Client: The target is a peptidylprolyl isomerase from Dickeya: MANTAAALHILVDTEQQATDILAQLEKGADFQQLAKKHSTCPSKRNGGDLGEFRKGDMVPDFDKAVFSCELLKPFGPVKTQFGYHIIKVLYRN

The starting antibody Fv, with heavy (HC) and light (LC) chains each numbered sequentially, is: VH: EVQLVESGGGLVQPGGSLKLSCAASGFPFKPVFINWVRQAPGKGLEWVARIETKNDGYDTYYADSVKDRFTISRDDSKNTAYLQMNNLKTEDTAVYYCARTFELNPGGFAYWGQGTLVTVSS VL: QTVVTQEPSLTVSPGGTVTLTCGSSTGAVTDGNFANWVQQKPGQAPRGLIGSTNSRISGTPARFSGSLLGGKAALTLSGVQPEDEAEYYCLLKHGDLMVFGGGTKLTVL

Predicted structure:
Amino acid sequence: MANTAAALHILVDTEQQATDILAQLEKGADFQQLAKKHSTCPSKRNGGDLGEFRKGDMVPDFDKAVFSCELLKPFGPVKTQFGYHIIKVLYRN
Amino acid sequence: EVQLVESGGGLVQPGGSLKLSCAASGFPFKPVFINWVRQAPGKGLEWVARIETKNDGYDTYYADSVKDRFTISRDDSKNTAYLQMNNLKTEDTAVYYCARTFELNPGGFAYWGQGTLVTVSS
Amino acid sequence: QTVVTQEPSLTVSPGGTVTLTCGSSTGAVTDGNFANWVQQKPGQAPRGLIGSTNSRISGTPARFSGSLLGGKAALTLSGVQPEDEAEYYCLLKHGDLMVFGGGTKLTVL
């Protein structure tokens, strides 16, 4: 069972914004460049990189997605109190 | 296990300086926010300062009561955060705790250290 | 200068139910304030109970629940035990700052 993960994310205000970004990712757009361009989270400065964190560290709905979704594949939209996330889990340990 | 251990407290005269340390272990340090919270004898809790991550530009935030006198910092290579306290006043007398939070869980004050006592007295 | 307000003291009988509230001078408390509830017993370090309004922190007894109620954050204890006698602080996020309430002394008798 994985106890830690490293992830990138893009945070936007609306579900439609998240859906549009996912469509671009499906066509091969660069996740980190889209994070820098569109994300409302300060992690945008480093391409949406949240670093490594432990299970339970983030708010519940974000945490659930990170520890269940497919690695290296953009996943979303995930709704939290912050808005709508697109998540890319790089690894789990 | 998650551990936060404060140190560096002691007795200091008004106008003096002191540097507190918060040593972290049992979790990845780089992606966490570190907060300082204090409690004066017989009083409630007061949030003092936060330092954010390298990925966020190491942004810092302070309560008005300590702004311009206290400086929070961190050394990610040592898994340690610091609170430099200058121009200390008697009202800064308190037990100082460190606590971690996260960018996507800023109200998640789950783990606290045991605190270090700072006494500012003539 | 944001003020976070809690009842100074409350009394409840063992087995009873009590609700502590946490209000803000800036307006209604919402999920965006990430309300956190912290318990402190005499001579001890604080202990986190509830984060992000209603998310029970690991090790928090099921009798503790968090909510938003009437524009305030609320901590409800159902089936109160004698060991729940403590001081309870709420903590709210306001912009980039965190603000503690004054604390509620809960007496169980």
């Amino acid at each position: 069972m994985a106890n830690t993960a490293a992830a990138l994310h893009i945070l936007v205000d609306t579900e439609q914004q998240a859906t549009d970004i996912l469509a671009q990712l499906e066509k091969g757009a660069d996740f980190q460049q889209l994070a820098k361009k569109h994300s409302t989270c300060p992690s945008k400065r480093n391409g949406g990189d949240l670093g490594e964190f432990r299970k339970g560290d983030m708010v519940p709905d974000f945490d659930k997605a990170v520890f269940s979704c497919e690695l290296l594949k953009p996943f979303g939209p995930v709704k939290t109190q912050f808005g709508y996330h697109i998540i890319k889990v790089l690894y789990r340990n | 296990e998650v551990q936060l251990v404060e140190s560096g407290g002691g007795l200091v005269q008004p106008g003096g300086s002191l540097k507190l340390s918060c040593a972290a272990s049992g979790f990845p340090f780089k992606p966490v926010f570190i907060n300082w919270v204090r409690q004066a004898p017989g009083k409630g809790l007061e949030w003092v300062a936060r330092i954010e991550t390298k990925n966020d530009g190491y942004d810092t935030y302070y309560a008005d009561s300590v702004k311009d006198r206290f400086t929070i910092s961190r050394d990610d290579s040592k898994n340690t955060a610091y609170l430099q306290m200058n121009n200390l006043k008697t009202e800064d007398t308190a037990v100082y705790y460190c606590a971690r939070t996260f960018e996507l869980n800023p109200g998640g004050f789950a783990y606290w250290g045991q605190g270090t006592l700072v006494t500012v007295s003539s | 200068q944001t003020v976070v307000t809690q009842e100074p003291s409350l009394t409840v009988s063992p087995g009873g139910t009590v609700t502590l509230t946490c209000g803000s001078s800036t307006g209604a408390v919402t999920d965006g304030n990430f309300a956190n509830w912290v318990q402190q017993k005499p001579g001890q370090a604080p202990r986190g109970l509830i984060g992000s309004t209603n998310s029970r922190i690991s090790g928090t007894p099921a009798r503790f629940s968090g909510s938003l109620l009437g524009g305030k954050a609320a901590l409800t204890l159902s089936g109160v035990q004698p060991e729940d006698e403590a001081e309870y602080y709420c903590l709210l996020k306001h912009g980039d700052l965190m603000v503690f309430g004054g604390g509620t002394k809960l007496t169980v008798l």

Consultant: Every structure and binding effect here is a computed prediction, not a measurement.

Client: Judge the HC F102Y + L104F variant: does binding drop?

Consultant: Yes, it is predicted to drop. In CDR-H3, HC Phe102 rests against target Asp57 and Met58. HC Leu104 sits among target His9, Met58, Phe62, Phe82 and His85, with a backbone hydrogen bond to target Val59. The variant cannot be placed confidently. Crowding is plausible, but neither mutation can be singled out.

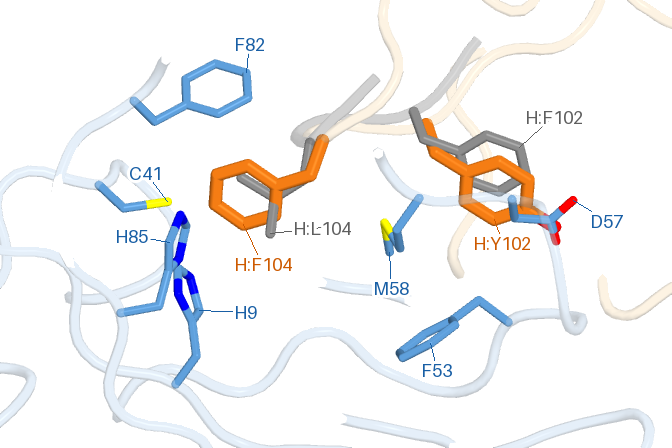
HC F102Y + L104F near target His9, Asp57, Met58 and Phe82, with old side chains gray, new ones orange and target residues blue. These views use one predicted model apiece and draw its polar contacts as dashes; a bond that most other predictions lack is treated as absent in the text.

Client: Does HC P31N + LC D31N make the binder less effective?

Consultant: No, it is predicted to be far more effective. In CDR-H1, HC Pro31 only leans on target Glu52, whereas asparagine hydrogen-bonds to that residue's backbone and touches target Gly51. Proline has no donor for such a bond. In CDR-L1, LC Asn31 meets target Gln81, which the aspartate only grazes. Either mutation could be responsible, and both enter the template, the best design so far.

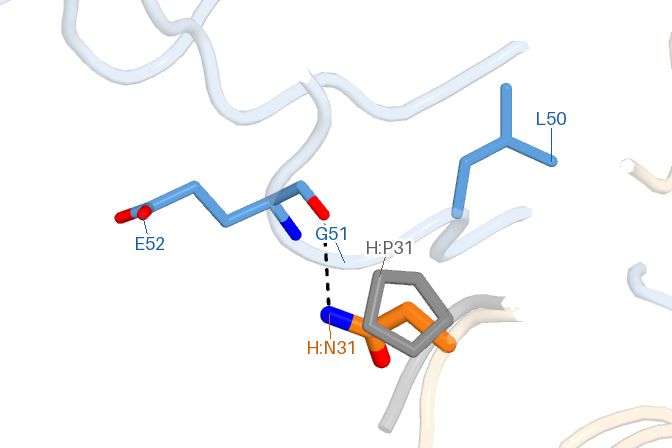
HC P31N beside target Leu50, Gly51 and Glu52.

Client: True or false: HC L104Q would outperform the template.

Consultant: False, it is expected to underperform badly, with no reliable binding arrangement. Glutamine brings a polar amide to leucine's largely hydrophobic pocket, probably shedding water without adequate hydrogen bonds in return.

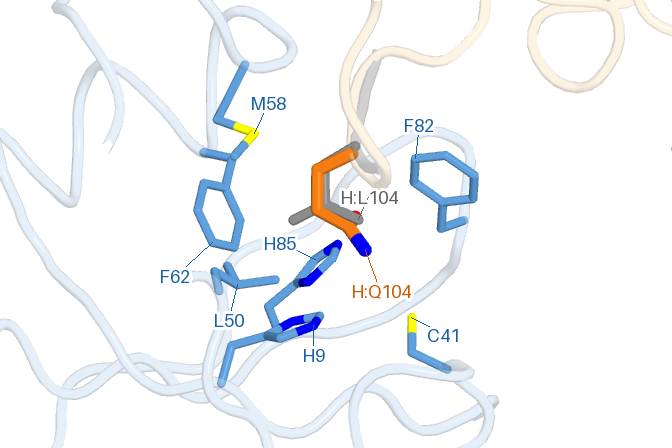
HC L104Q among target His9, Met58, Phe62, Phe82 and His85.

Client: After HC E103D, does the binder attach better than before?

Consultant: No, much less well in the prediction. HC Glu103, in CDR-H3, lies against target Cys41 and Leu50. Aspartate keeps the charge but is one methylene shorter, so reach may matter, though the variant's structure is too uncertain to tell.

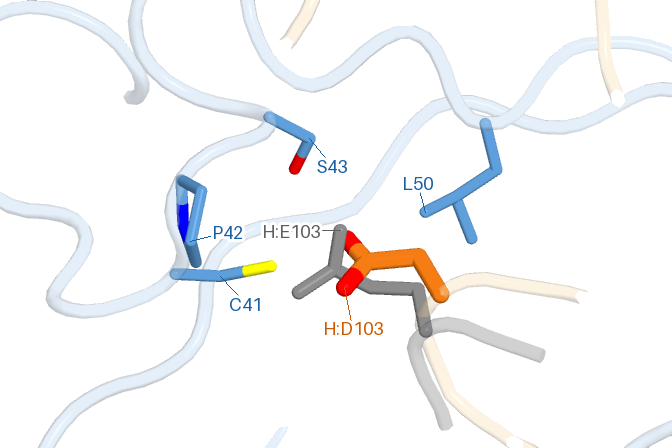
HC E103D near target Cys41, Pro42 and Leu50.

Client: Does HC E103L weaken or strengthen binding?

Consultant: It greatly weakens predicted binding. Leucine still touches target Cys41 but loses target Leu50, and HC Asp56 loses a hydrogen bond to the backbone of target Ser43. Together with the aspartate result, this suggests that the position needs both length and a polar tip.

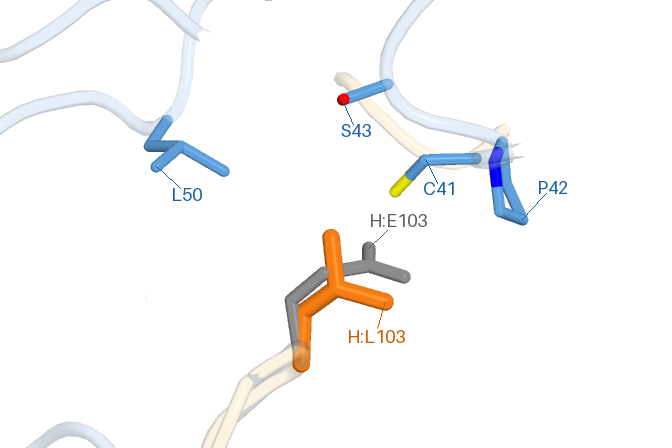
HC E103L near target Cys41, Ser43 and Leu50.

Client: Judge HC N55V: does binding drop?

Consultant: No, computed binding climbs sharply. In CDR-H2, HC Asn55 hydrogen-bonds to target Asn46 and the backbone of target Asp49. Valine gives up those bonds but stays against target Asn46, and its backbone bonds to target Arg45.

Elsewhere, HC Val2 gains target Arg54, HC Glu103 gains target Pro42, and HC Leu104 gains target Leu50, while HC Asn31 loses its hold on target Gly51 and Glu52. The interface seems to resettle, with closer packing outweighing the lost hydrogen bonds. HC Val55 joins the template.

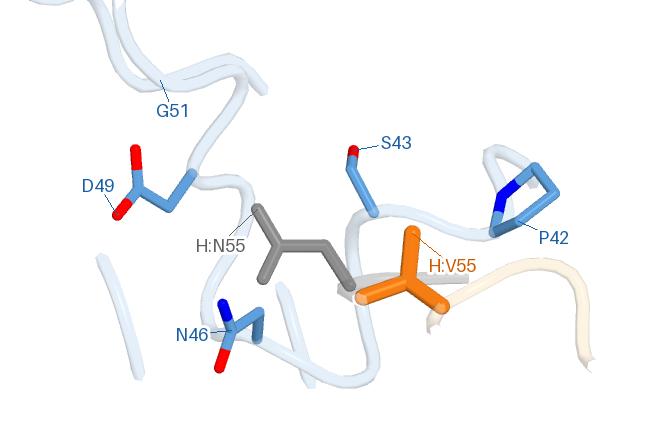
HC N55V beside target Pro42, Asn46 and Asp49.

Client: Does HC D56W + L104V render the binder less effective?

Consultant: Yes, far less, by prediction, and no dependable complex emerges. In the template, HC Asp56 of CDR-H2 touches target Pro42, and HC Leu104 occupies its pocket. Tryptophan may be too bulky for the first site, or valine too short for the second.

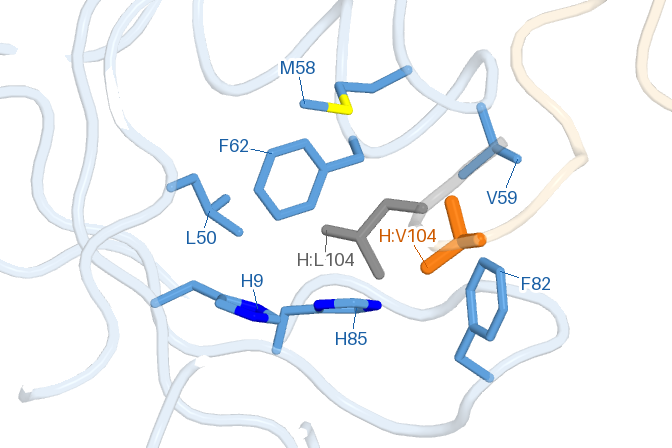
HC L104V, laid onto the template's pose, among target His9, Leu50, Phe62 and Phe82.

Client: True or false: HC L104I + LC F34Y would beat the template.

Consultant: False, it is predicted to fall far behind, its placement unresolved. LC Phe34, in CDR-L1, lies against target Val59, Gln81 and Phe82, a mostly nonpolar patch that may not welcome a hydroxyl. Isoleucine matches leucine's size but branches nearer the backbone, which could spoil the pocket fit. The two effects cannot be separated.

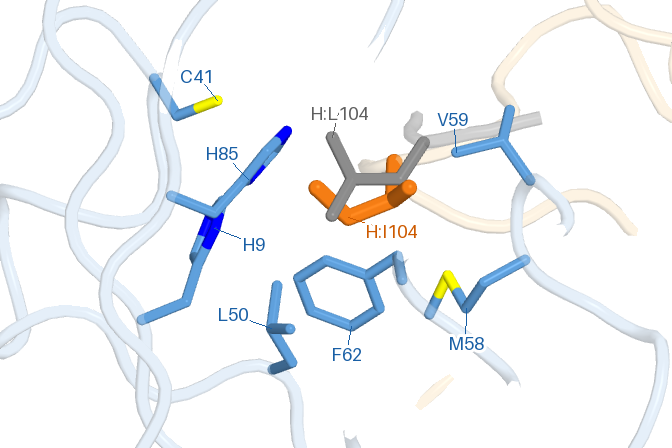
HC L104I among target His9, Leu50, Val59 and Phe62.

Client: Could you say whether the binder attaches better after HC L104F + LC F34W?

Consultant: No, modelled attachment is far poorer. Both template residues touch target Phe82 and both replacements are larger, so they may overfill neighboring spaces. Without a trustworthy structure, that remains an inference.

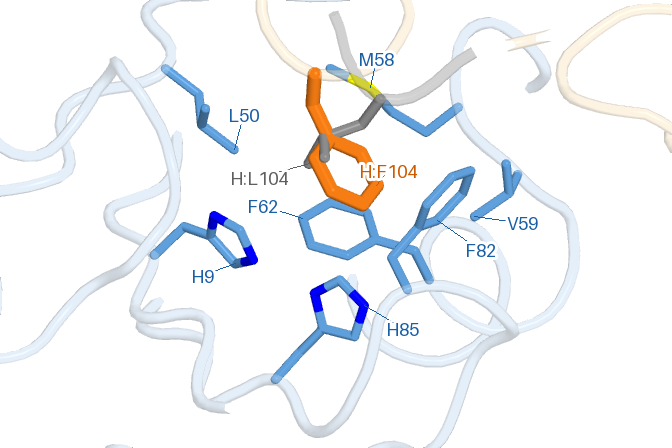
HC L104F among target Leu50, Phe62, Phe82 and His85.

Client: Does HC N31Y + LC N31D weaken or strengthen binding?

Consultant: It strengthens predicted binding. HC Asn31 only brushes target Leu50, Gly51 and Glu52 in this template. Tyrosine lies along target Asp49, Leu50 and Gly51 and hydrogen-bonds to that aspartate, using both its broad ring and its polar character. HC Val55 also gains packing against target Arg45, and HC Phe102 against target Phe53.

LC position 31 returns to aspartate with the same packing and backbone bond to target Gln81. The contacts therefore point toward tyrosine, though the pairing leaves that unproven. Both mutations enter the template.

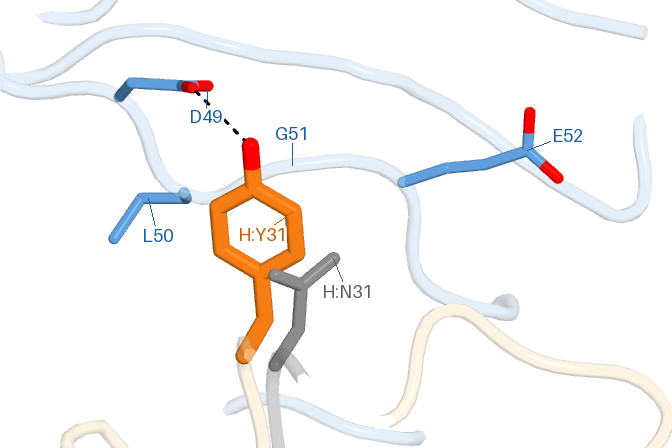
HC N31Y along target Asp49, Leu50 and Gly51.

Client: Judge HC F102S + E103T: does binding drop?

Consultant: Yes, it is predicted to drop steeply, with no clear docking position. Serine removes the ring that meets target Phe53, Asp57 and Met58, and threonine shortens the side chain that reaches target Pro42. Either loss could loosen CDR-H3.

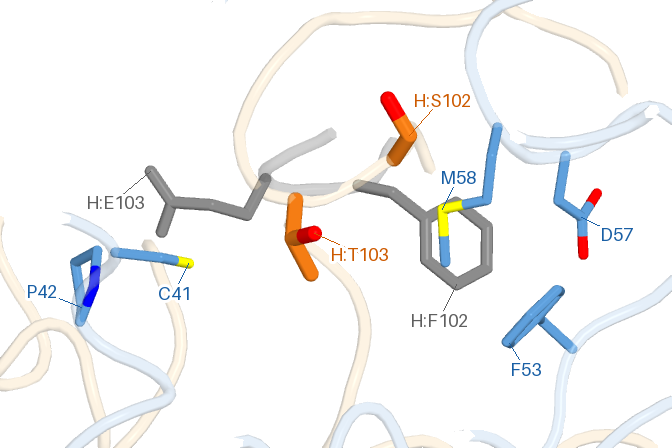
HC F102S + E103T, laid onto the template's pose, near target Pro42, Phe53, Asp57 and Met58.

Client: Does HC Y31S + L104I make the binder less effective?

Consultant: Yes, it is expected to be much less effective. Serine is probably too small to cover target Asp49 through Gly51 as tyrosine does, and isoleucine again changes the shape offered to the pocket. The variant's own contacts are too uncertain to divide the blame.

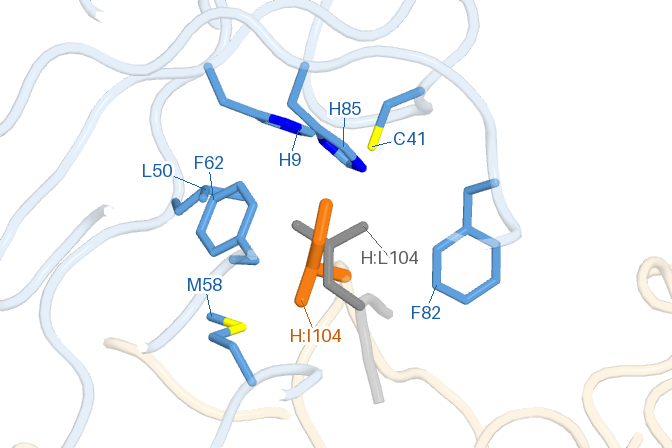
HC L104I among target His9, Leu50, Phe62 and Phe82.

Client: True or false: HC D56N + N105M would outperform the template.

Consultant: False, its computed binding is far worse, and its position on the target is doubtful. HC Asn105, in CDR-H3, hydrogen-bonds to the backbone of target Asp57 and touches target Met58 and Val59. Methionine's side chain cannot donate that bond. HC D56N removes a charge beside target Pro42, which could also contribute.

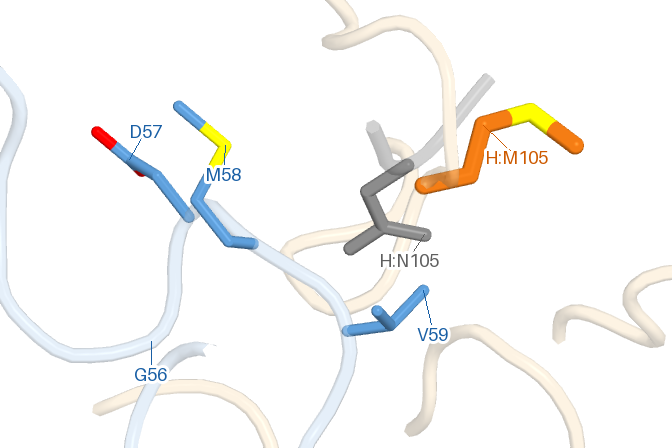
HC N105M, laid onto the template's pose, beside target Asp57, Met58 and Val59.

Client: After HC Y31W + E103Q, does the binder attach better?

Consultant: No, it is predicted to attach less well. Tryptophan still covers target Asp49, Leu50 and Gly51 but lacks tyrosine's hydrogen bond to the aspartate. Glutamine keeps the contact with target Pro42, while HC Val55 loses its packing against target Arg45. The missing bond, the missing charge or both may explain the decline.

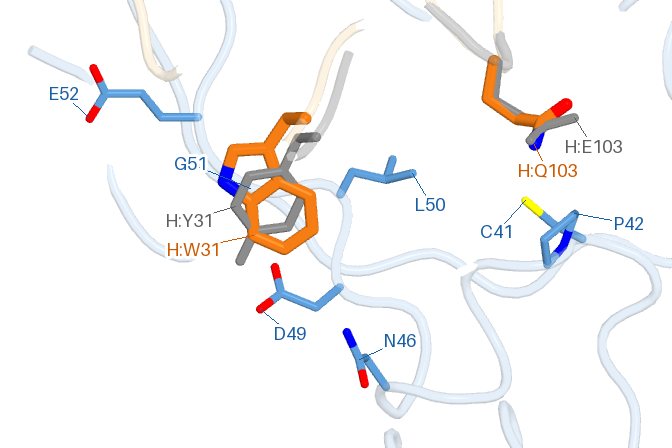
HC Y31W + E103Q near target Pro42, Asp49, Leu50 and Gly51.

Client: Does HC V55E + L104K weaken or strengthen binding?

Consultant: It severely weakens modelled binding, leaving no convincing complex. Lysine would bury a charge in leucine's pocket, which is usually costly. Glutamate puts a longer, charged group where compact valine nestles against target Pro42, Arg45 and Asn46. Both may hurt.

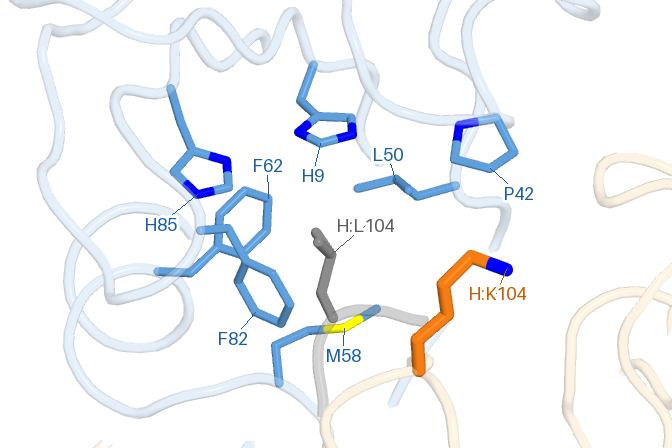
HC L104K, laid onto the template's pose, among target His9, Leu50, Phe62 and Phe82.

Client: Judge HC V55W + F102Y: does binding drop?

Consultant: No, predicted binding holds about steady. Tryptophan stays against target Arg45 and Asn46 but loses target Pro42 and the backbone bond to the arginine. Tyrosine keeps phenylalanine's contacts and adds a hydrogen bond to target Asp57. A loss and a gain may cancel, or both may be minor. The template stays unchanged.

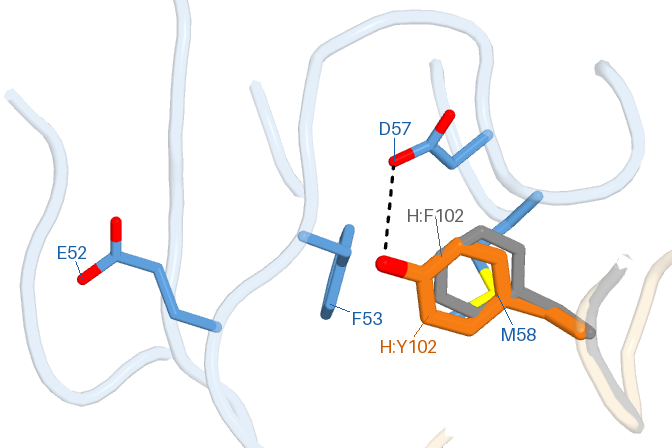
HC F102Y beside target Phe53, Asp57 and Met58.

Client: Which design ranks highest overall?

Consultant: The one carrying HC P31Y + N55V relative to the start, with its light chain unchanged. It is predicted to bind far better than the starting design: VH: EVQLVESGGGLVQPGGSLKLSCAASGFPFKYVFINWVRQAPGKGLEWVARIETKVDGYDTYYADSVKDRFTISRDDSKNTAYLQMNNLKTEDTAVYYCARTFELNPGGFAYWGQGTLVTVSS VL: QTVVTQEPSLTVSPGGTVTLTCGSSTGAVTDGNFANWVQQKPGQAPRGLIGSTNSRISGTPARFSGSLLGGKAALTLSGVQPEDEAEYYCLLKHGDLMVFGGGTKLTVL

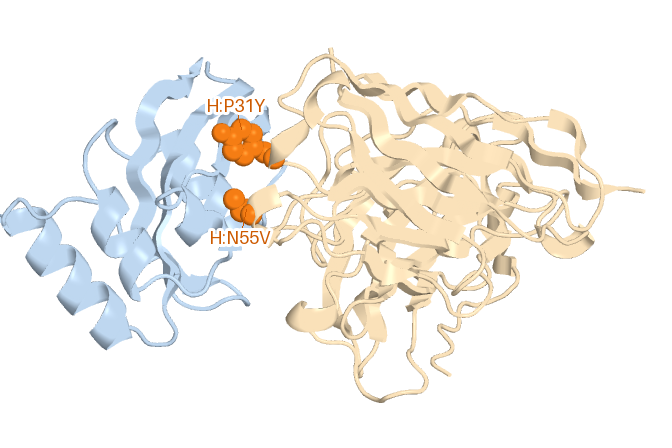
The whole final complex, with the target pale blue, the binder pale orange and the side chains of HC P31Y + N55V as orange spheres.

Client: What does this target want from a binder?

Consultant: The predictions favor leucine at HC 104, in the pocket of target His9, Leu50, Phe62, Phe82 and His85. Every variant replacing it fares worse, although only glutamine appears alone. Around it, they favor an aromatic ring at HC 102, glutamate's length and polarity at HC 103, and a hydrogen-bonding asparagine at HC 105. HC Arg100 forms a salt bridge with target Asp57, but no variant tests it.

On the flanks, they favor valine over asparagine at HC 55, tyrosine at HC 31 to cover and bond with target Asp49, and phenylalanine at LC 34. The clearest things to avoid are a polar side chain in the pocket and a shortened or hydrophobic HC 103. Paired mutations also caution against reshaping HC Leu104 or removing the rings at HC 31 and 102.